# A nanobody interface on the ComR tetratricopeptide domain

The surface covered by the nanobody was largely helical, with aliphatic and aromatic side chains lying among charged ones, and it extended onto a loop near the start of the chain. It belonged to a ComR tetratricopeptide domain-containing protein from Streptococcus.

Target sequence: MLKPINHQIIEESTNYQHKLVVYVFEAKYYLEVENDKEKVEELYEKAIAFAKMLNDDILVKYLKMEKENDLARF

Starting nanobody: QVQLVESGGGSVQPGGSLRLSCVVSGYVSDILMEGWFRQVPGKGLEWVSGILILYGLRYYADSVKGRFTISQDNAKNTVYLQMNSLKPEDTAMYYCAALGWSEDKPSLRLYWGKGTQVTVSS

Computed backbone of the complex, before any changes:
């Protein structure tokens, strides 16, 4: 049984920047390895939420663009 | 071309140790996170361990916690996986993956190695 990568990393980190990087890493994994569009979208939405909590508007815009580009590949 | 090259795989008896290396070469300006995955033939890819490069934070799957240690040498663009107390169920092809920012493109990419075989058998 595979354990989700982000569950363990998230539980061991409280920093929003750390959680954001992990979600992007996992989104790329599901994009390239599992071809799971729903997981890619879900993980990007979580990363964007953490970028909003950081109040980083430039990063929010970047992650939304990256999400759009990756979802278009399906 | 960006390449990840794993090394250090091999055959050992149960209880033995191996150290895997993952070297990044090519045009990658910043690596944010590296991870190790493994695959047994006929099964899916399993996450093993990861490290947030900028922060030095290390993470492990429950199945390897306490036995495996991930570490980094940023001067050499290398991440290591020290594997101790190896069991037959650790037998797999081990892949490293890195999330990095290329100076050539304003985008994040996930780079993969070709894998190194680890075999644990009596």
């Amino acid at each position: 049984m595979l354990k989700p990568i982000n569950h363990q990393i998230i539980e061991e980190s409280t920093n929003y920047q750390h959680k954001l990087v992990v979600y992007v890493f996992e989104a790329k994994y599901y994009l390239e390895v599992e071809n799971d569009k729903e997981k890619v979208e879900e993980l990007y939405e979580k990363a964007i939420a953490f970028a909003k909590m950081l109040n980083d508007d430039i990063l929010v815009k970047y992650l939304k663009m990256e999400k759009e580009n990756d979802l278009a590949r399906f | 071309q960006v390449q990840l090259v794993e090394s250090g795989g091999g055959s050992v008896q149960p209880g033995g140790s191996l150290r895997l290396s993952c070297v990044v070469s090519g045009y990658v300006s910043d690596i944010l996170m590296e991870g190790w995955f493994r695959q047994v033939p006929g099964k899916g890819l399993e996450w093993v361990s990861g490290i947030l490069i900028l922060y030095g934070l290390r993470y492990y799957a429950d199945s390897v916690k306490g036995r495996f240690t991930i570490s980094q040498d940023n001067a050499k663009n290398t991440v290591y996986l020290q594997m101790n107390s190896l069991k037959p169920e650790d037998t797999a092809m081990y892949y490293c993956a890195a999330l990095g920012w290329s100076e050539d493109k304003p985008s994040l990419r996930l780079y993969w190695g070709k894998g190194t075989q680890v075999t644990v058998s009596s």

All structures and effects on binding described here were computed rather than measured. Residues are numbered sequentially along each chain, without an antibody numbering scheme. Every mutation was made in the binder, and each design was built from and compared with the best one so far, called the reference.

## CDR contacts across the helical face

The first design combined V28→G, L57→P and S107→R. V28 had made no stable contact, L57 had rested against target H18, and S107 had grazed target Y62 and E66. The complex was predicted to be far looser than with the reference. No reliable binding pose emerged, so no single mutation could be blamed.

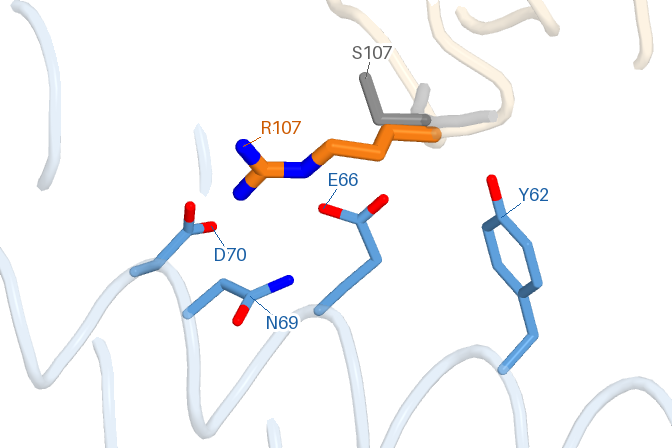
S107→R near target Y62, E66, N69 and D70, with the old side chain gray, the new one orange and target residues blue. Dashes in these pictures mark polar contacts in a single prediction; the text goes by what most predictions agree on, which may be fewer bonds.

M33→Y and W101→I replaced a methionine lying against target V22 and F25 and a tryptophan against target Y62. So edited, the binder was expected to bind far less strongly. Its placement was uncertain, though a rigid ring may fit poorly where flexible methionine had sat.

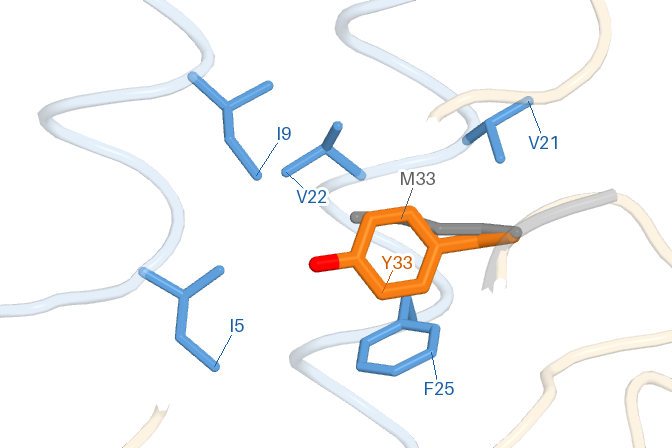
M33→Y overlaid on the reference pose, near target V21, V22 and F25.

P106→F and L110→Y both altered CDR3, where P106 had brushed target Y62 and L110 had nestled among target F25, K28 and Y29. Predicted affinity showed a large decline. The new contacts could not be established, but tyrosine may have been too large for the leucine's site.

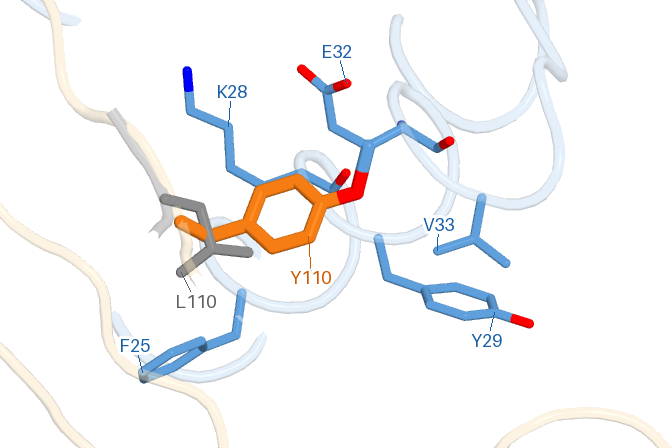
L110→Y beside target F25, K28 and Y29.

Y59→T, S107→T and L108→F came next. Y59 had contacted target I9, S107 had skimmed target Y62 and E66, and the L108 backbone had hydrogen-bonded to target K28 and Y62. With these mutations, computed affinity fell sharply. No dependable pose remained to distinguish lost packing at 59 from crowding at 108.

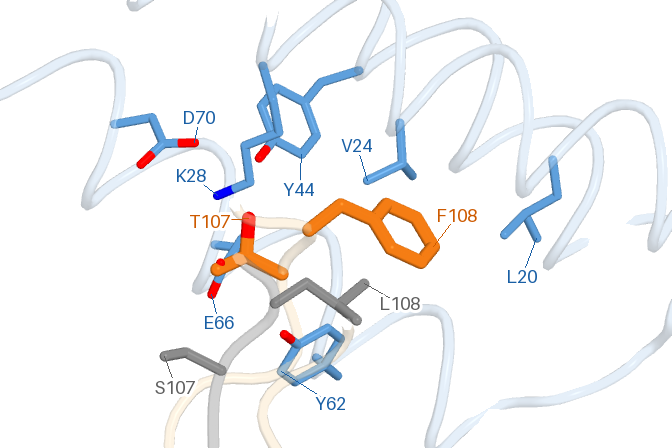
L108→F and S107→T overlaid on the reference pose, near target K28, Y62 and E66.

E34→Y, G35→A and L99→I converged on target F25, which E34 and G35 had touched lightly and L99 had covered along with target V24. The modelled complex was far looser. The binder had no well-defined position, possibly because added bulk and altered branching disturbed the fit around that ring.

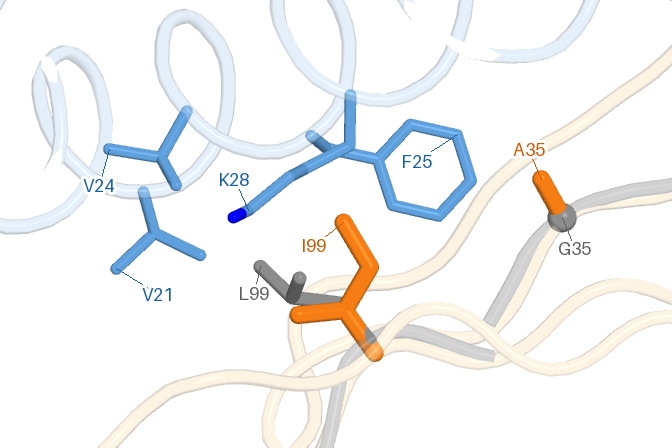
L99→I and G35→A overlaid on the reference pose, near target V24 and F25.

Another design joined L52→R, L108→G and L110→Y. L52 had covered target H18, V21 and V22, the L108 backbone had bonded to target K28 and Y62, and L110 had met target F25, K28 and Y29. This binder was predicted to bind much less strongly. Its geometry was unresolved; a charge beside the valines, a more flexible loop or the larger residue at 110 could each have contributed.

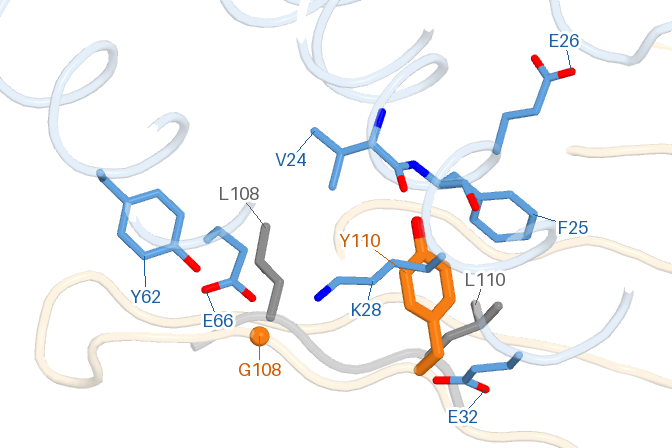
L110→Y and L108→G overlaid on the reference pose, near target F25, K28 and Y62.

M33→Y, Y59→H and S107→Y changed residues that had touched, respectively, target V22 and F25, target I9 and, faintly, target Y62 and E66. The prediction was a steep decline in affinity. No trustworthy pose was found. Both designs containing Y33 had now fared badly, which made it suspect without isolating it.

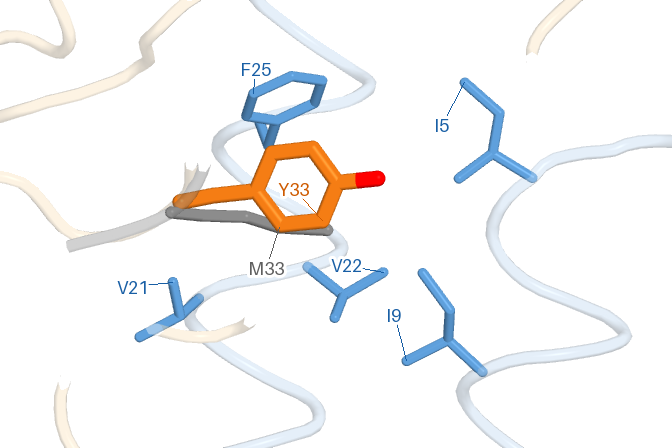
M33→Y overlaid on the reference pose, with target I9, V22 and F25.

## CDR3 and the surface from target F25 to D70

P106→F and S107→R were paired at positions that had only skirted target Y62 and, for S107, E66. The complex was predicted to be far tighter, and this design became the reference. The F106 backbone hydrogen-bonded to target Y62, while R107 lay along target E66 and N69 and formed salt bridges with E66 and D70. Reaching this acidic patch probably outweighed the nearby positive charge of target K28. Both mutations had appeared in unfavorable designs, suggesting that their earlier partners were responsible or that the two were needed together.

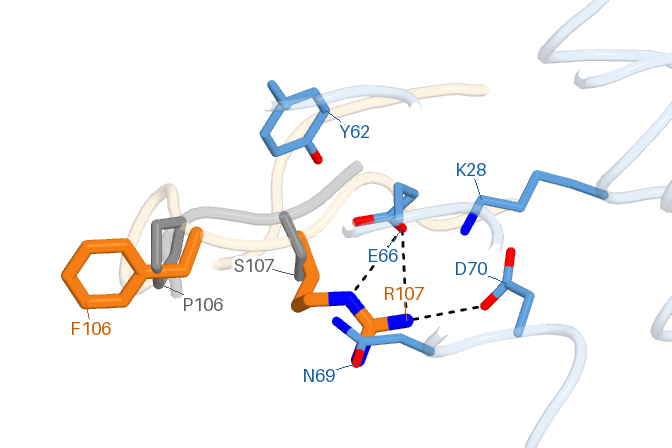
S107→R and P106→F with target K28, Y62, E66, N69 and D70.

Y55→R, L99→F and L108→P were made on this background. Y55 had hydrogen-bonded to target Q17 and leaned on H18, and L99 had contacted target V24 and F25. L108 had packed against target Y62 while its backbone bonded to K28 and Y62. Once these mutations were introduced, predicted affinity dropped steeply. No credible pose resulted. Proline lacks a backbone amide hydrogen and may have disrupted the bonding at 108, while phenylalanine may have overfilled position 99.

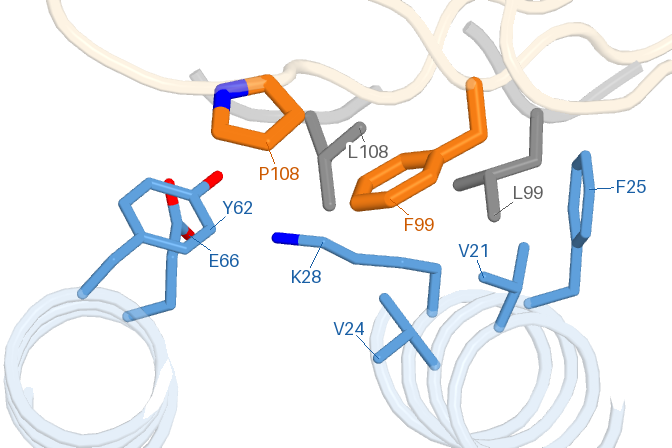
L99→F and L108→P near target V24, F25, K28 and Y62.

G35→L, W101→V and R107→F replaced a glycine just reaching target F25, the tryptophan on target Y62 and the arginine paired with target E66 and D70. The computed complex was much looser. Although its structure was uncertain, phenylalanine could not have kept the salt bridges, a plausible part of the loss.

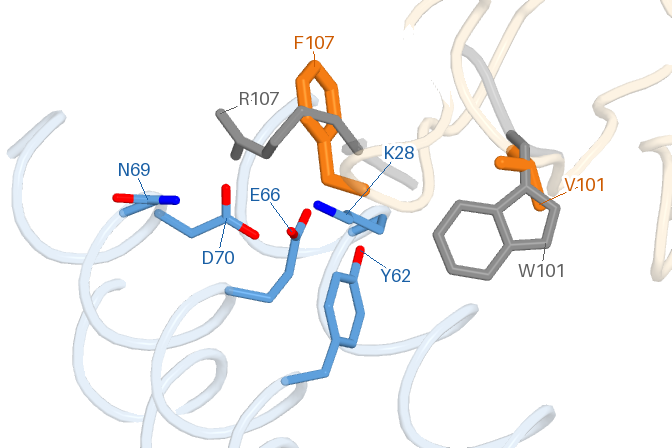
R107→F and W101→V overlaid on the reference pose, near target Y62, E66 and D70.

L52→M, F106→I and R107→K altered the contact with target H18 and V21, the residue backbone-bonded to target Y62, and the partner of target E66 and D70. The edited binder was expected to bind far more weakly. It could not be placed reliably. Preserving hydrophobicity and charge was evidently insufficient, perhaps because shape mattered at one or more sites.

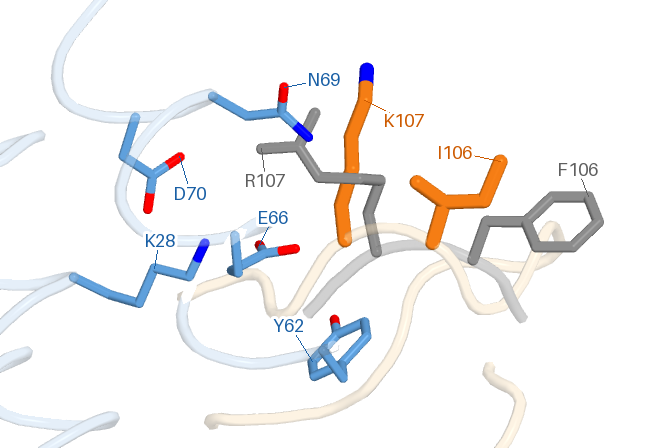
R107→K and F106→I overlaid on the reference pose, near target Y62, E66 and D70.

Y55→G, L99→F and F106→R replaced residues that had engaged target Q17 and H18, V24 and F25, and Y62, respectively. Modelled affinity showed a large decline. No settled pose explained it, although F99 was again present.

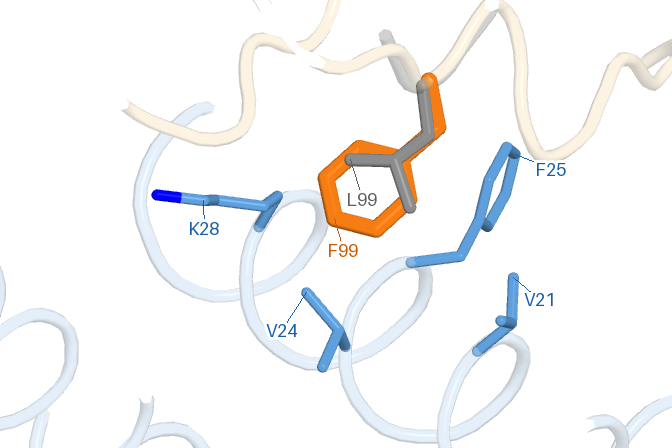
L99→F overlaid on the reference pose, near target V21, V24, F25 and K28.

L52→I, L99→F and L110→Y exchanged leucines that had covered target H18 and V21, V24 and F25, and F25, K28 and Y29, respectively. With all three installed, predicted affinity fell heavily. Contacts could not be assigned, but additional rings around target F25 may have crowded it.

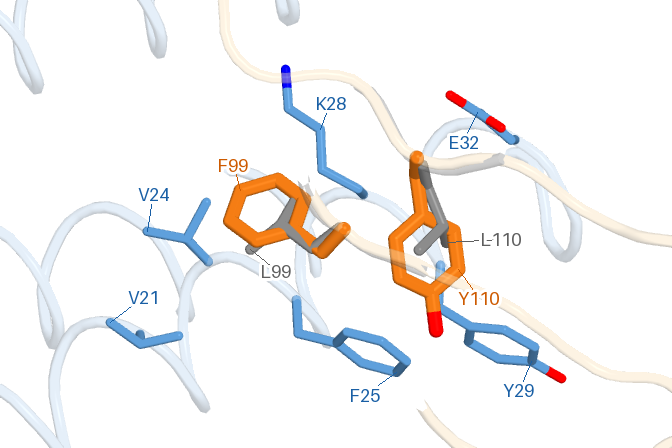
L99→F and L110→Y overlaid on the reference pose, around target F25, K28 and Y29.

## CDR2 and the surface from target I9 to F25

Y55→D, L57→P and W101→L were combined next. Y55 had hydrogen-bonded to target Q17, both Y55 and L57 had rested on target H18, and W101 had lain against target Y62. The complex was predicted to be tighter, making this the reference. P57 kept the H18 contact, D55 had no stable partner, and L101 only grazed Y62. These diminished contacts did not explain the gain, though proline may have steadied CDR2.

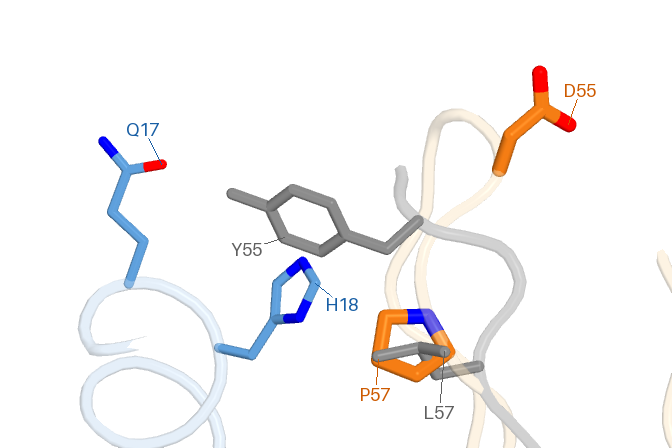
Y55→D and L57→P beside target Q17 and H18.

Of the residues changed by D30→L, L52→I and G100→A, only L52 had consistently touched the target, at H18 and V21. The resulting binder was expected to bind more strongly, and all three mutations were carried forward. I52 kept the same partners, while L30 and A100 acquired none. A subtle change in fit or loop conformation was possible, but the contacts revealed no cause.

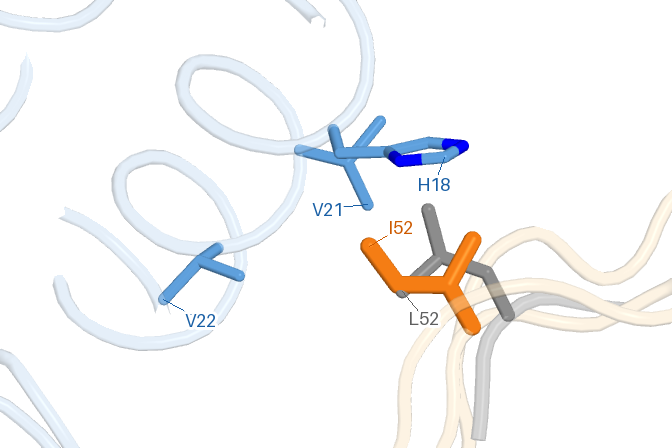
L52→I beside target H18, V21 and V22.

R58→T and E103→L replaced charged residues that had no persistent target contact. Predicted affinity showed essentially no departure from the reference, which was retained. Neither new side chain engaged the target, consistent with tolerant positions, although the backbone hydrogen bond from binder L108 to target E66 was lost.

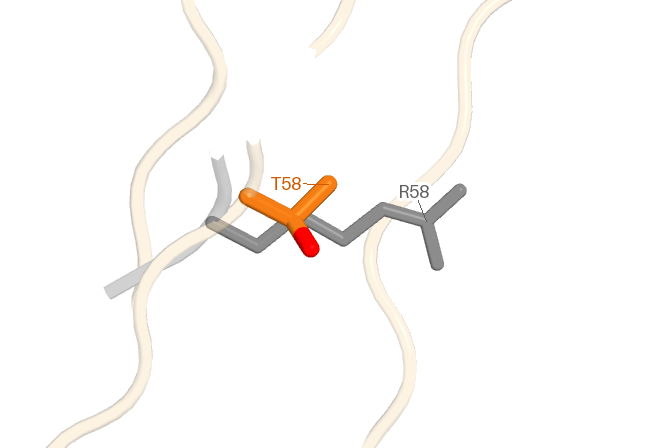
R58→T, with no target residue close enough to be drawn.

Y59→I and A97→N changed a tyrosine then spanning target I9 and V22 and an alanine just touching target F25. With these mutations, computed affinity fell, and the reference stood. I59 reached only I9, N97 packed against F25, and binder I52 gained contact with V22. The shorter reach at 59, or a polar amide against the F25 ring, could account for the decline.

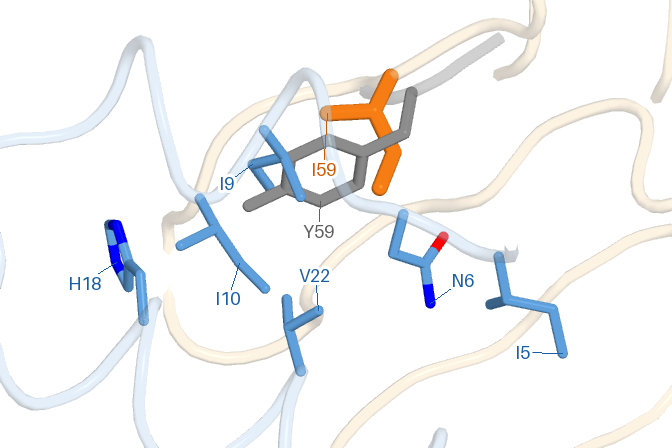
Y59→I near target I5, I9, H18 and V22.

I52→D and L110→F altered the residue on target H18 and V21 and the one among target F25, K28 and Y29. The predicted complex was far looser. No convincing pose remained. Burying a carboxylate against a largely nonpolar patch is usually costly, and phenylalanine may have crowded position 110, as suspected for tyrosine.

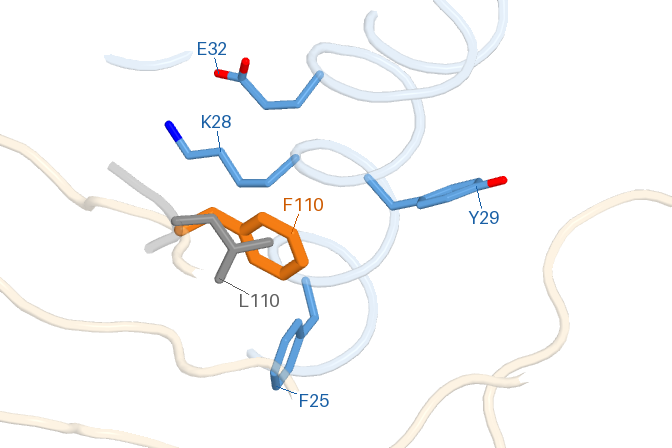
L110→F beside target F25, K28, Y29 and E32.

V28→G, E34→V and R58→T involved one residue that had brushed target F25, E34, and two without lasting contacts. This binder was expected to bind about as strongly as the reference, which was kept. V34 still only grazed F25, and G28 and T58 stayed clear of the target, suggesting that these side chains mattered little. Binder D55 gained packing and a hydrogen bond with target H18, without evident benefit.

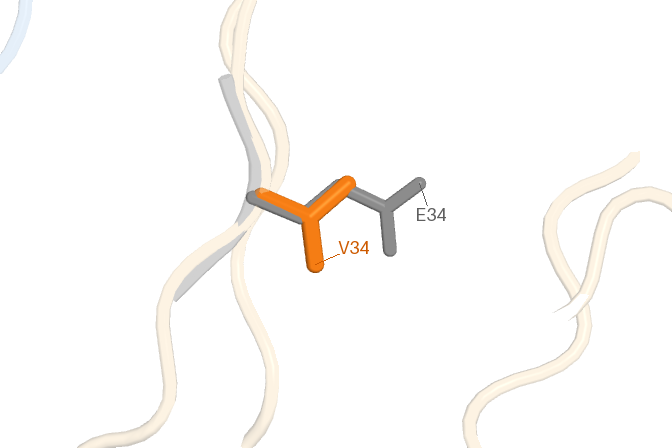
E34→V, with no target residue near enough to be shown.

## The interface as a whole

The best design carried D30→L, L52→I, Y55→D, L57→P, G100→A, W101→L, P106→F and S107→R. It was predicted to bind far more strongly than the starting nanobody, through a confidently modelled interface.

Its sequence: QVQLVESGGGSVQPGGSLRLSCVVSGYVSLILMEGWFRQVPGKGLEWVSGIIILDGPRYYADSVKGRFTISQDNAKNTVYLQMNSLKPEDTAMYYCAALALSEDKFRLRLYWGKGTQVTVSS

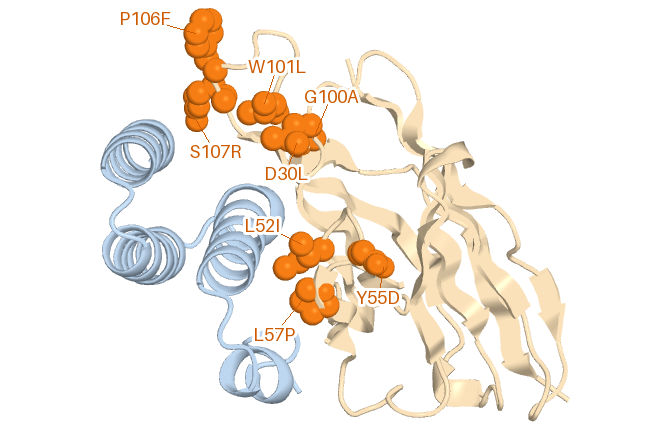
The whole final complex, with the target pale blue, the binder pale orange and side chains that differ from the start as orange spheres.

The predictions favored a closely fitted hydrophobic center around target F25, with methionine at binder position 33, phenylalanine at 37 and leucines at 99 and 110. Framework residues, which were never varied, extended it: W47 met target I5 and N6, L45 met target V33, and W112 covered target Y29 and V33 while hydrogen-bonding to E32. In CDR2, the favored set was a branched aliphatic residue at 52 against target H18 and V21, proline at 57 against H18, and tyrosine at 59 across I9 and V22.

The largest predicted gain came from F106 and R107 together. The arginine paired with target E66 and D70, while the backbone of binder residues 106 and 108 held CDR3 against target Y62 and its neighbors. Aromatic side chains at 55 and 101 appeared dispensable.

The predictions disfavored designs with aromatic residues at 33, 99 or 110, a charge at 52, or replacements of Y59, R107 or L108. These cautions remain inferences, because every design changed several residues at once; indeed, I52, P57, F106 and R107 each appeared in a design predicted to bind poorly before being retained in another combination.